# An antibody Fv against a Mesorhizobium plasmid maintenance system killer protein

The target was the plasmid maintenance system killer protein from an unclassified Mesorhizobium.

Target sequence: MLTYFSYQRLSSSMKVRFARKIDALVETDQANSTGLPAGVIASARTKLQFIRGARDERDLRQWTSLHFKRLKGDTNECSIRLNDQYRMHFTLDSSCQPNEIEVTFIGDPH

Starting Fv, with heavy (HC) and light (LC) chains each numbered sequentially: VH: QVQLQESGPGLVKPSQTLSLTCSFSGFSLSTGFVSVGWIRQPSGKGLEWLAHIESDDTKAYNPSLKSRLTISKDTSKNQVSLKITSVTAADTAVYFCARSTLQGNPGADWGQGTLVTVSS VL: DIQMTQSTSSLSASVGDRVTITCRASQDIEDFLSWYQQKPGKAVKLLIYYADDLQSGVPSRFSGSGSGTDYTLTISSLQQEDFATYFCLQRYSDSLTFGQGTKLEIK

All structures and binding effects here are model predictions, and experiments might show something different.

## CDR-H3 and its light-chain neighbours

In round 1, predicted binding after HC L102V+Q103F was worse than that of the running best, the starting Fv. HC Leu102 had rested against target Gly53, while HC Gln103 only grazed target Arg55 and Asp59. Valine shortened one side chain and phenylalanine enlarged the next, but the variant could not be placed reliably, so the cause was unclear.

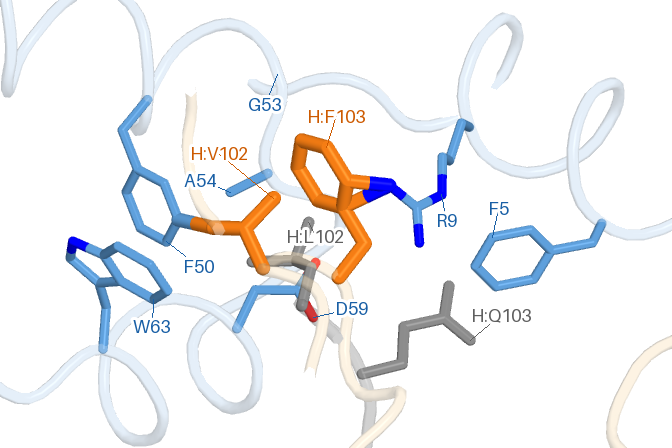
HC L102V+Q103F near target Phe50, Gly53 and Trp63, with old side chains gray, new ones orange and target residues blue. Each close-up shows one of several predicted models, with close polar atoms joined by dashes; the text goes by what most predictions agree on, which may be fewer bonds.

In round 2, HC L102Y + LC R91Y moved modelled binding downward. LC Arg91 had lain against target Gln62 and hydrogen-bonded to its backbone. Tyrosine might have lacked the reach for that bond, or been too bulky beside target Gly53 at HC 102, but no dependable complex emerged to settle it.

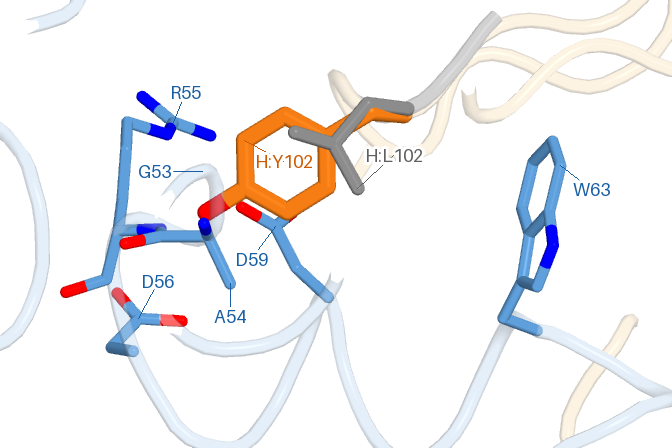
HC L102Y laid onto the earlier pose, near target Gly53, Arg55 and Trp63.

With HC Q103E + LC F32W in round 3, the Fv was predicted to bind worse. LC Phe32 had sat against target Arg58, Arg61 and Gln62, where an indole may have been too large, and the glutamate put a negative charge near target Asp59. The binding mode became uncertain, and the starting Fv remained the running best.

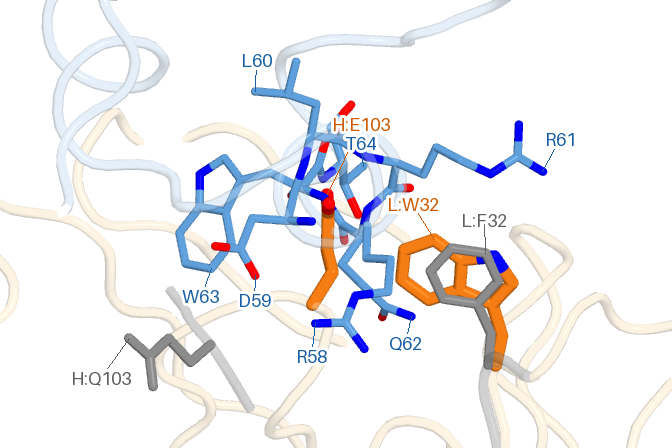
LC F32W and HC Q103E laid onto the earlier pose, near target Arg58, Asp59, Arg61 and Gln62.

## The heavy chain at target Phe50 and Thr64

The HC A60L+Q103F change in round 4 seemed to help predicted binding, and became the running best. In CDR-H2, Leu60 settled against target Thr64, which alanine had hardly reached. HC Phe103 spread across target Phe50, Gly53, Ala54 and Asp59, and HC Leu102 picked up target Trp63. The added nonpolar contact presumably outweighed the loss of hydrogen bonds from HC His52 to target Thr64 and from HC Glu54 to the target Ser65 backbone. In hindsight, valine looked the likelier problem in round 1.

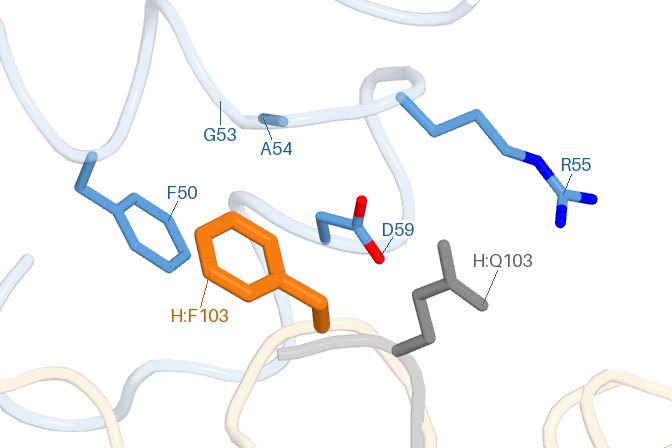
HC Q103F beside target Phe50, Gly53, Ala54 and Asp59.

## The light chain along target Arg58 to Gln62

Under HC P106L + LC Y50P in round 5, computed binding was far worse. LC Tyr50 had hydrogen-bonded to the target Asp59 side chain and the backbone of Arg58 and Asp59, with its ring against Arg58 and Gln62. Proline could reproduce little of that. HC Pro106 had only brushed target Gln62, though it may have shaped CDR-H3. No credible pose remained.

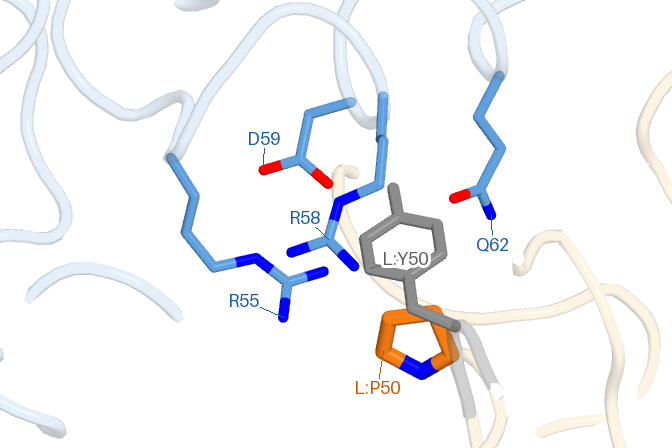
LC Y50P near target Arg58, Asp59 and Gln62.

In round 6, predicted binding after LC E30D+Y50F fell far below that of the running best, and the complex was poorly defined. Phenylalanine kept the ring of LC Tyr50 but removed its hydroxyl, while aspartate shortened the side chain that formed a salt bridge with target Arg61. The exact reach of these polar groups seemed to matter, although the two effects could not be separated.

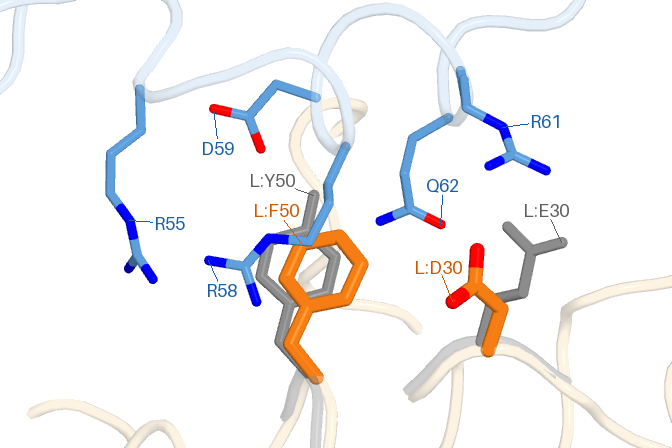
LC E30D+Y50F laid onto the earlier pose, near target Arg58, Asp59 and Arg61.

In round 7, HC F103L + LC E30Y sent modelled binding sharply downward. Tyrosine removed the charge that paired with target Arg61, and leucine offered target Phe50 and Gly53 a smaller surface than the ring had. Either could have contributed, and the model gave no trustworthy arrangement to inspect.

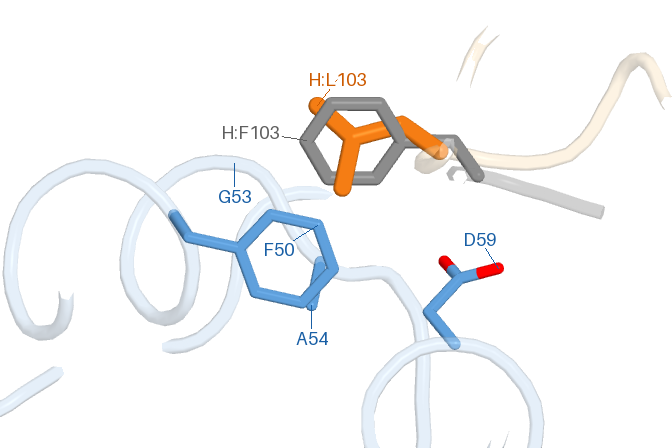
HC F103L near target Phe50, Gly53, Ala54 and Asp59.

## The aromatic patch and its polar rim

With HC F33Y + LC D53Q in round 8, the Fv was expected to bind far worse, and had no settled pose. HC Phe33, in CDR-H1, had nestled among target Thr46, Gln49, Phe50 and Trp63, where an added hydroxyl may have been hard to accommodate. Glutamine also neutralised LC Asp53, which had formed salt bridges with target Arg55 and Arg58.

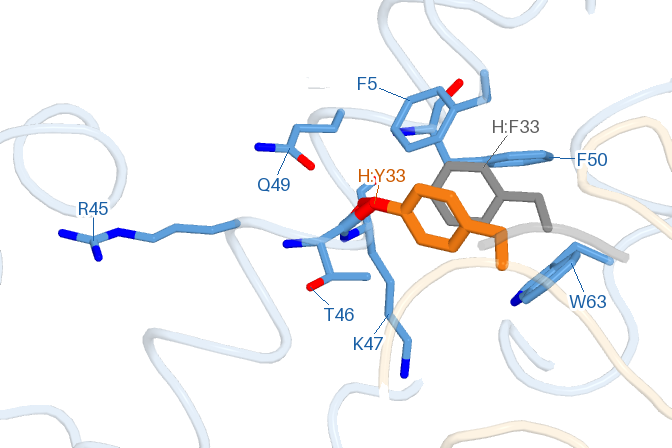
HC F33Y near target Thr46, Gln49, Phe50 and Trp63.

The LC F32W+R91Y change in round 9 appeared to hurt predicted binding badly. Both positions had touched target Gln62, with LC Arg91 bonding to its side chain and backbone. Larger rings there might have caused crowding, though the pose was too uncertain to show it. Each mutation had already appeared in a losing pair, but neither had been tested alone.

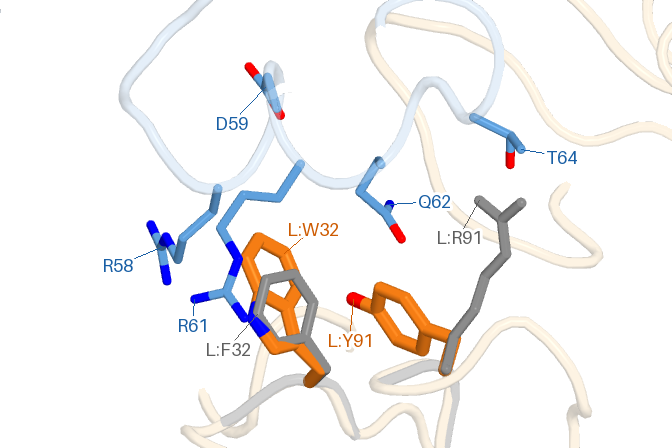
LC F32W+R91Y laid onto the earlier pose, near target Arg58, Arg61 and Gln62.

Under HC F33V+P106A in round 10, computed binding was far worse, with no reliable docking. Valine could hardly have covered target Phe50 and Trp63 as HC Phe33 did, and alanine may have loosened CDR-H3. Together with round 8, this hinted that HC 33 suited a plain aromatic ring.

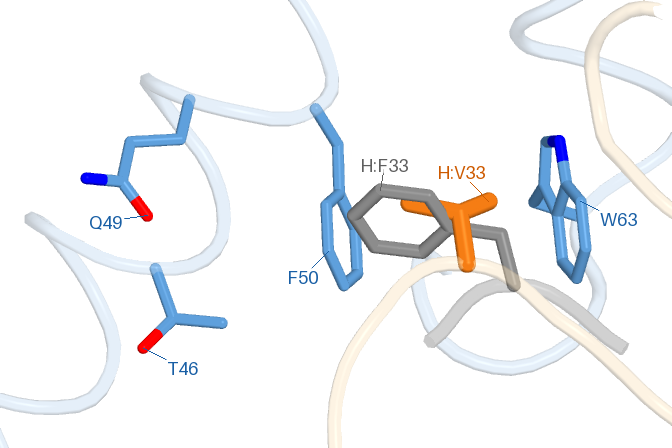
HC F33V near target Thr46, Gln49, Phe50 and Trp63.

In round 11, predicted binding after LC E30W+R91N was far worse than that of the running best, still the round 4 design. Tryptophan could not form the salt bridge to target Arg61, and asparagine was probably too short to replace arginine's hydrogen bonds to target Gln62. The model found no convincing complex.

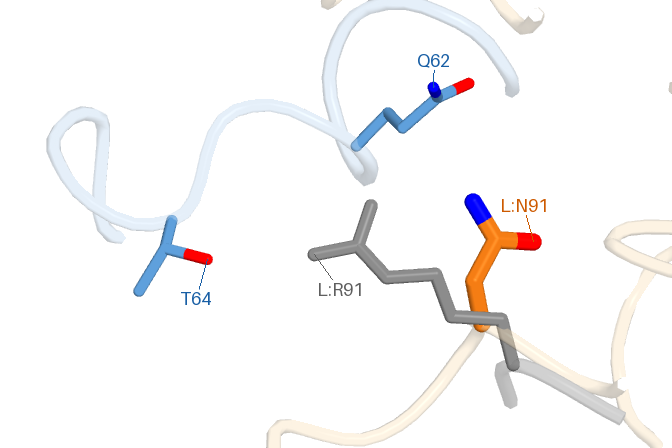
LC R91N near target Gln62 and Thr64.

## Around target Gly53 and Arg55

In round 12, HC F103Q + LC D53E moved modelled binding upward, and both mutations were carried forward. The restored HC Gln103 traded ring contacts for hydrogen bonds to the target Gly53 backbone and to Arg55, against which it also lay. LC Glu53 kept the salt bridges to target Arg55 and Arg58 with a longer side chain. The CDR-H2 hydrogen bonds lost in round 4 returned, while HC Phe33 left target Thr46 and HC Leu102 left Trp63. The richer polar network plausibly explained the gain. Only HC A60L and LC D53E now distinguished the running best from the start.

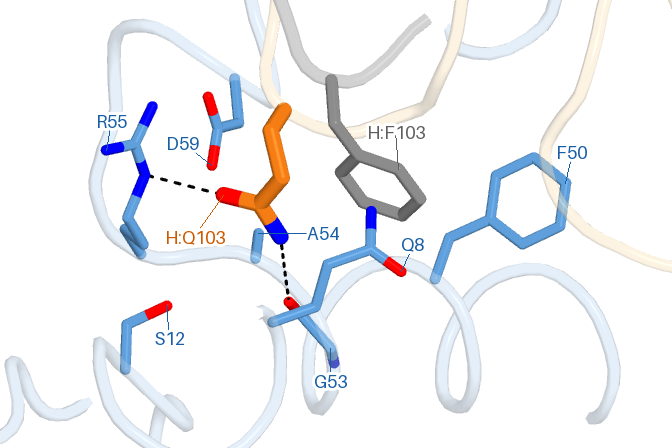
HC F103Q beside target Phe50, Gly53, Arg55 and Asp59.

With HC Q103F+N105K in round 13, the Fv was predicted to bind about as well as before, and the running best was unchanged. HC Phe103 again covered target Phe50, Gly53, Ala54 and Asp59, while neither residue at HC 105 made lasting contact. HC Leu102 regained target Trp63 and HC Thr58 bonded to target Ser65, but HC His52 and Glu54 each lost a hydrogen bond to target Thr64. The ring and the amide looked like comparable solutions at HC 103.

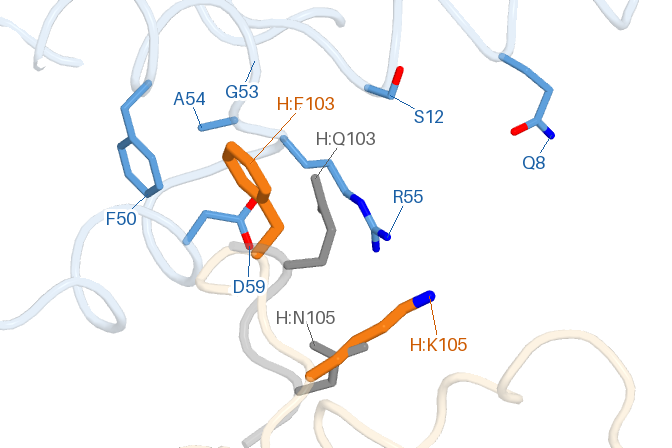
HC Q103F+N105K with target Phe50, Gly53, Arg55 and Asp59.

The HC T101D+Q103F change in round 14 seemed to damage predicted binding severely, leaving the pose unresolved. HC Thr101 had only skimmed target Trp63, so lost contacts explained little. Since HC Phe103 had just been tolerated, suspicion fell on the aspartate, whose charge may have been awkward to bury or may have disturbed the loop.

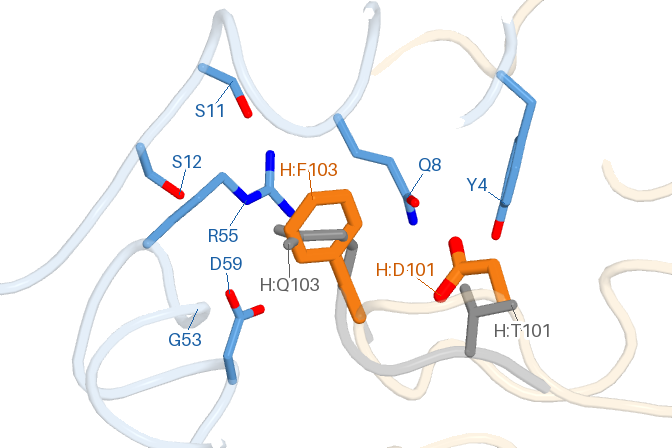
HC T101D+Q103F laid onto the earlier pose, near target Gly53, Arg55 and Asp59.

Under HC Q103F + LC R91N in round 15, computed binding was far worse, again without a dependable pose. By the same reasoning, the likelier cause was losing LC Arg91 and its hold on target Gln62. Every pair that replaced this arginine, whether with tyrosine or asparagine, had fared worse.

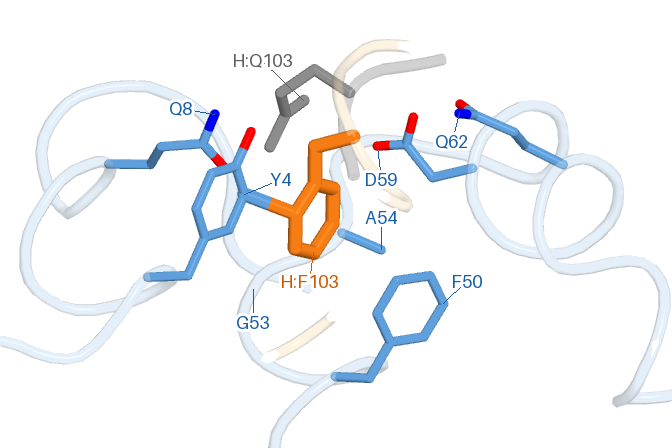
HC Q103F near target Phe50, Gly53, Asp59 and Gln62.

## Either side of target Trp63

In round 16, predicted binding after HC E54Q + LC Y50E was far below that of the running best. HC Glu54 had accepted hydrogen bonds from target Trp63, Thr64 and Ser65, a job an amide would probably do less well. Glutamate at LC 50 removed the tyrosine ring and brought a like charge towards target Asp59. The variant could not be positioned with confidence, so the blame stayed shared.

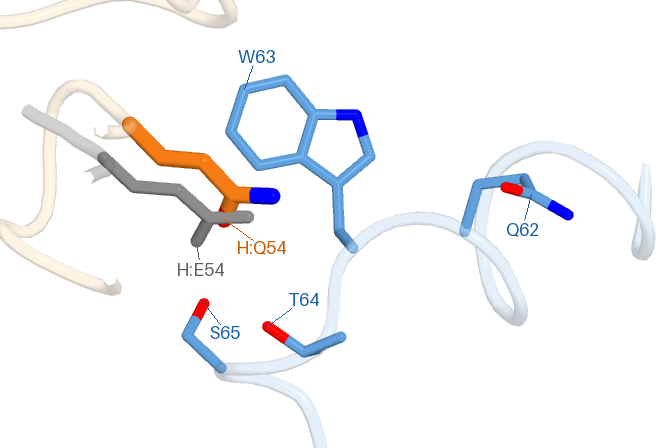
HC E54Q near target Trp63, Thr64 and Ser65.

In round 17, HC V34I + LC F32N moved modelled binding strongly upward, and both mutations were kept. HC Val34 had scarcely reached target Trp63, and isoleucine made no persistent contact. LC Asn32 retained target Arg58 but gave up the ring's contacts with Arg61 and Gln62. CDR-H3 shifted too: Leu102 moved from target Gly53 to Trp63, and Gln103 lost its side-chain bond to target Arg55 but gained contact with Phe50 and a bond to its backbone. HC Glu54 lost its bond to the target Ser65 side chain.

The mutated residues' own contacts did not explain so large a gain. A smaller residue at LC 32 may have let the Fv seat better, which would fit the tryptophan results, but HC Ile34 could equally have adjusted CDR-H1.

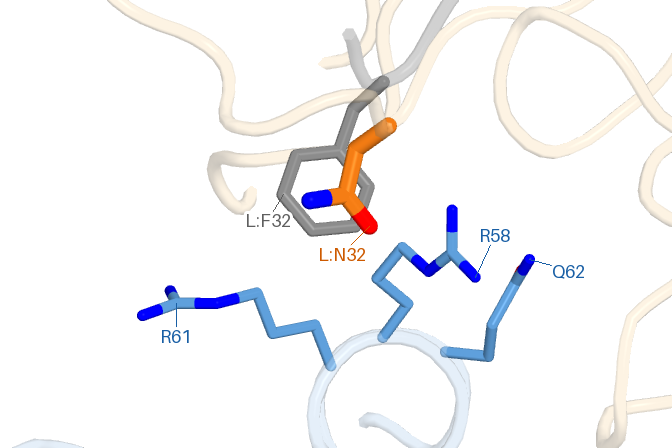
LC F32N beside target Arg58, Arg61 and Gln62.

## What the target wants from a binder

The best design overall came from round 17 and carried HC V34I+A60L and LC F32N+D53E. It was predicted to bind far better than the start, with a confidently modelled interface.

Final Fv: VH: QVQLQESGPGLVKPSQTLSLTCSFSGFSLSTGFISVGWIRQPSGKGLEWLAHIESDDTKLYNPSLKSRLTISKDTSKNQVSLKITSVTAADTAVYFCARSTLQGNPGADWGQGTLVTVSS VL: DIQMTQSTSSLSASVGDRVTITCRASQDIEDNLSWYQQKPGKAVKLLIYYADELQSGVPSRFSGSGSGTDYTLTISSLQQEDFATYFCLQRYSDSLTFGQGTKLEIK

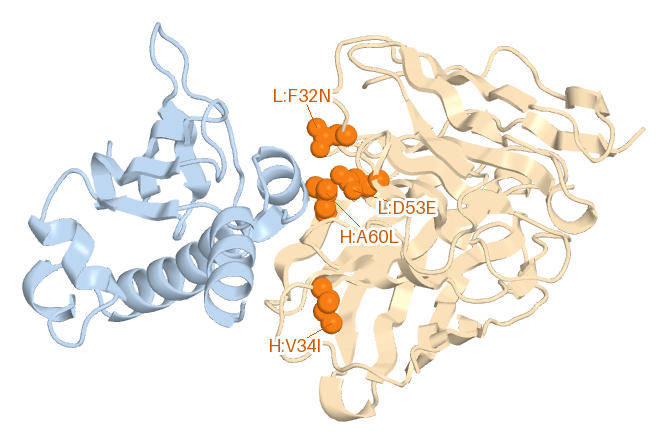
The final complex, with the target pale blue, the binder pale orange and side chains that differ from the start as orange spheres.

The predictions favored nonpolar cover for target Phe50 and Trp63, supplied by HC Phe33 and Leu102. Next to these, HC 103 accepted either a hydrogen-bonding glutamine or a flat phenylalanine. Target Trp63 to Ser65 called for polar partners in HC His52, Glu54 and Asp56, with HC Thr58 and Leu60 lying against Thr64.

On the light chain, the model favored Tyr50 with its hydroxyl for target Arg58 and Asp59, the long Arg91 for target Gln62, and a modest polar residue at LC 32. Acidic side chains suited the basic rim. LC Glu53 paired with target Arg55, and LC Glu30 finally paired with target Arg70, albeit close to the like-charged Glu57, while LC Tyr92 lay against target Arg61.

Because mutations always came in pairs, the cautions are provisional. The predictions argued against tryptophan at LC 32, aspartate at HC 101, glutamate or leucine at HC 103, neutralising HC Glu54 or LC 53, and replacing HC Phe33, Leu102 or Pro106 or LC Glu30, Tyr50 or Arg91.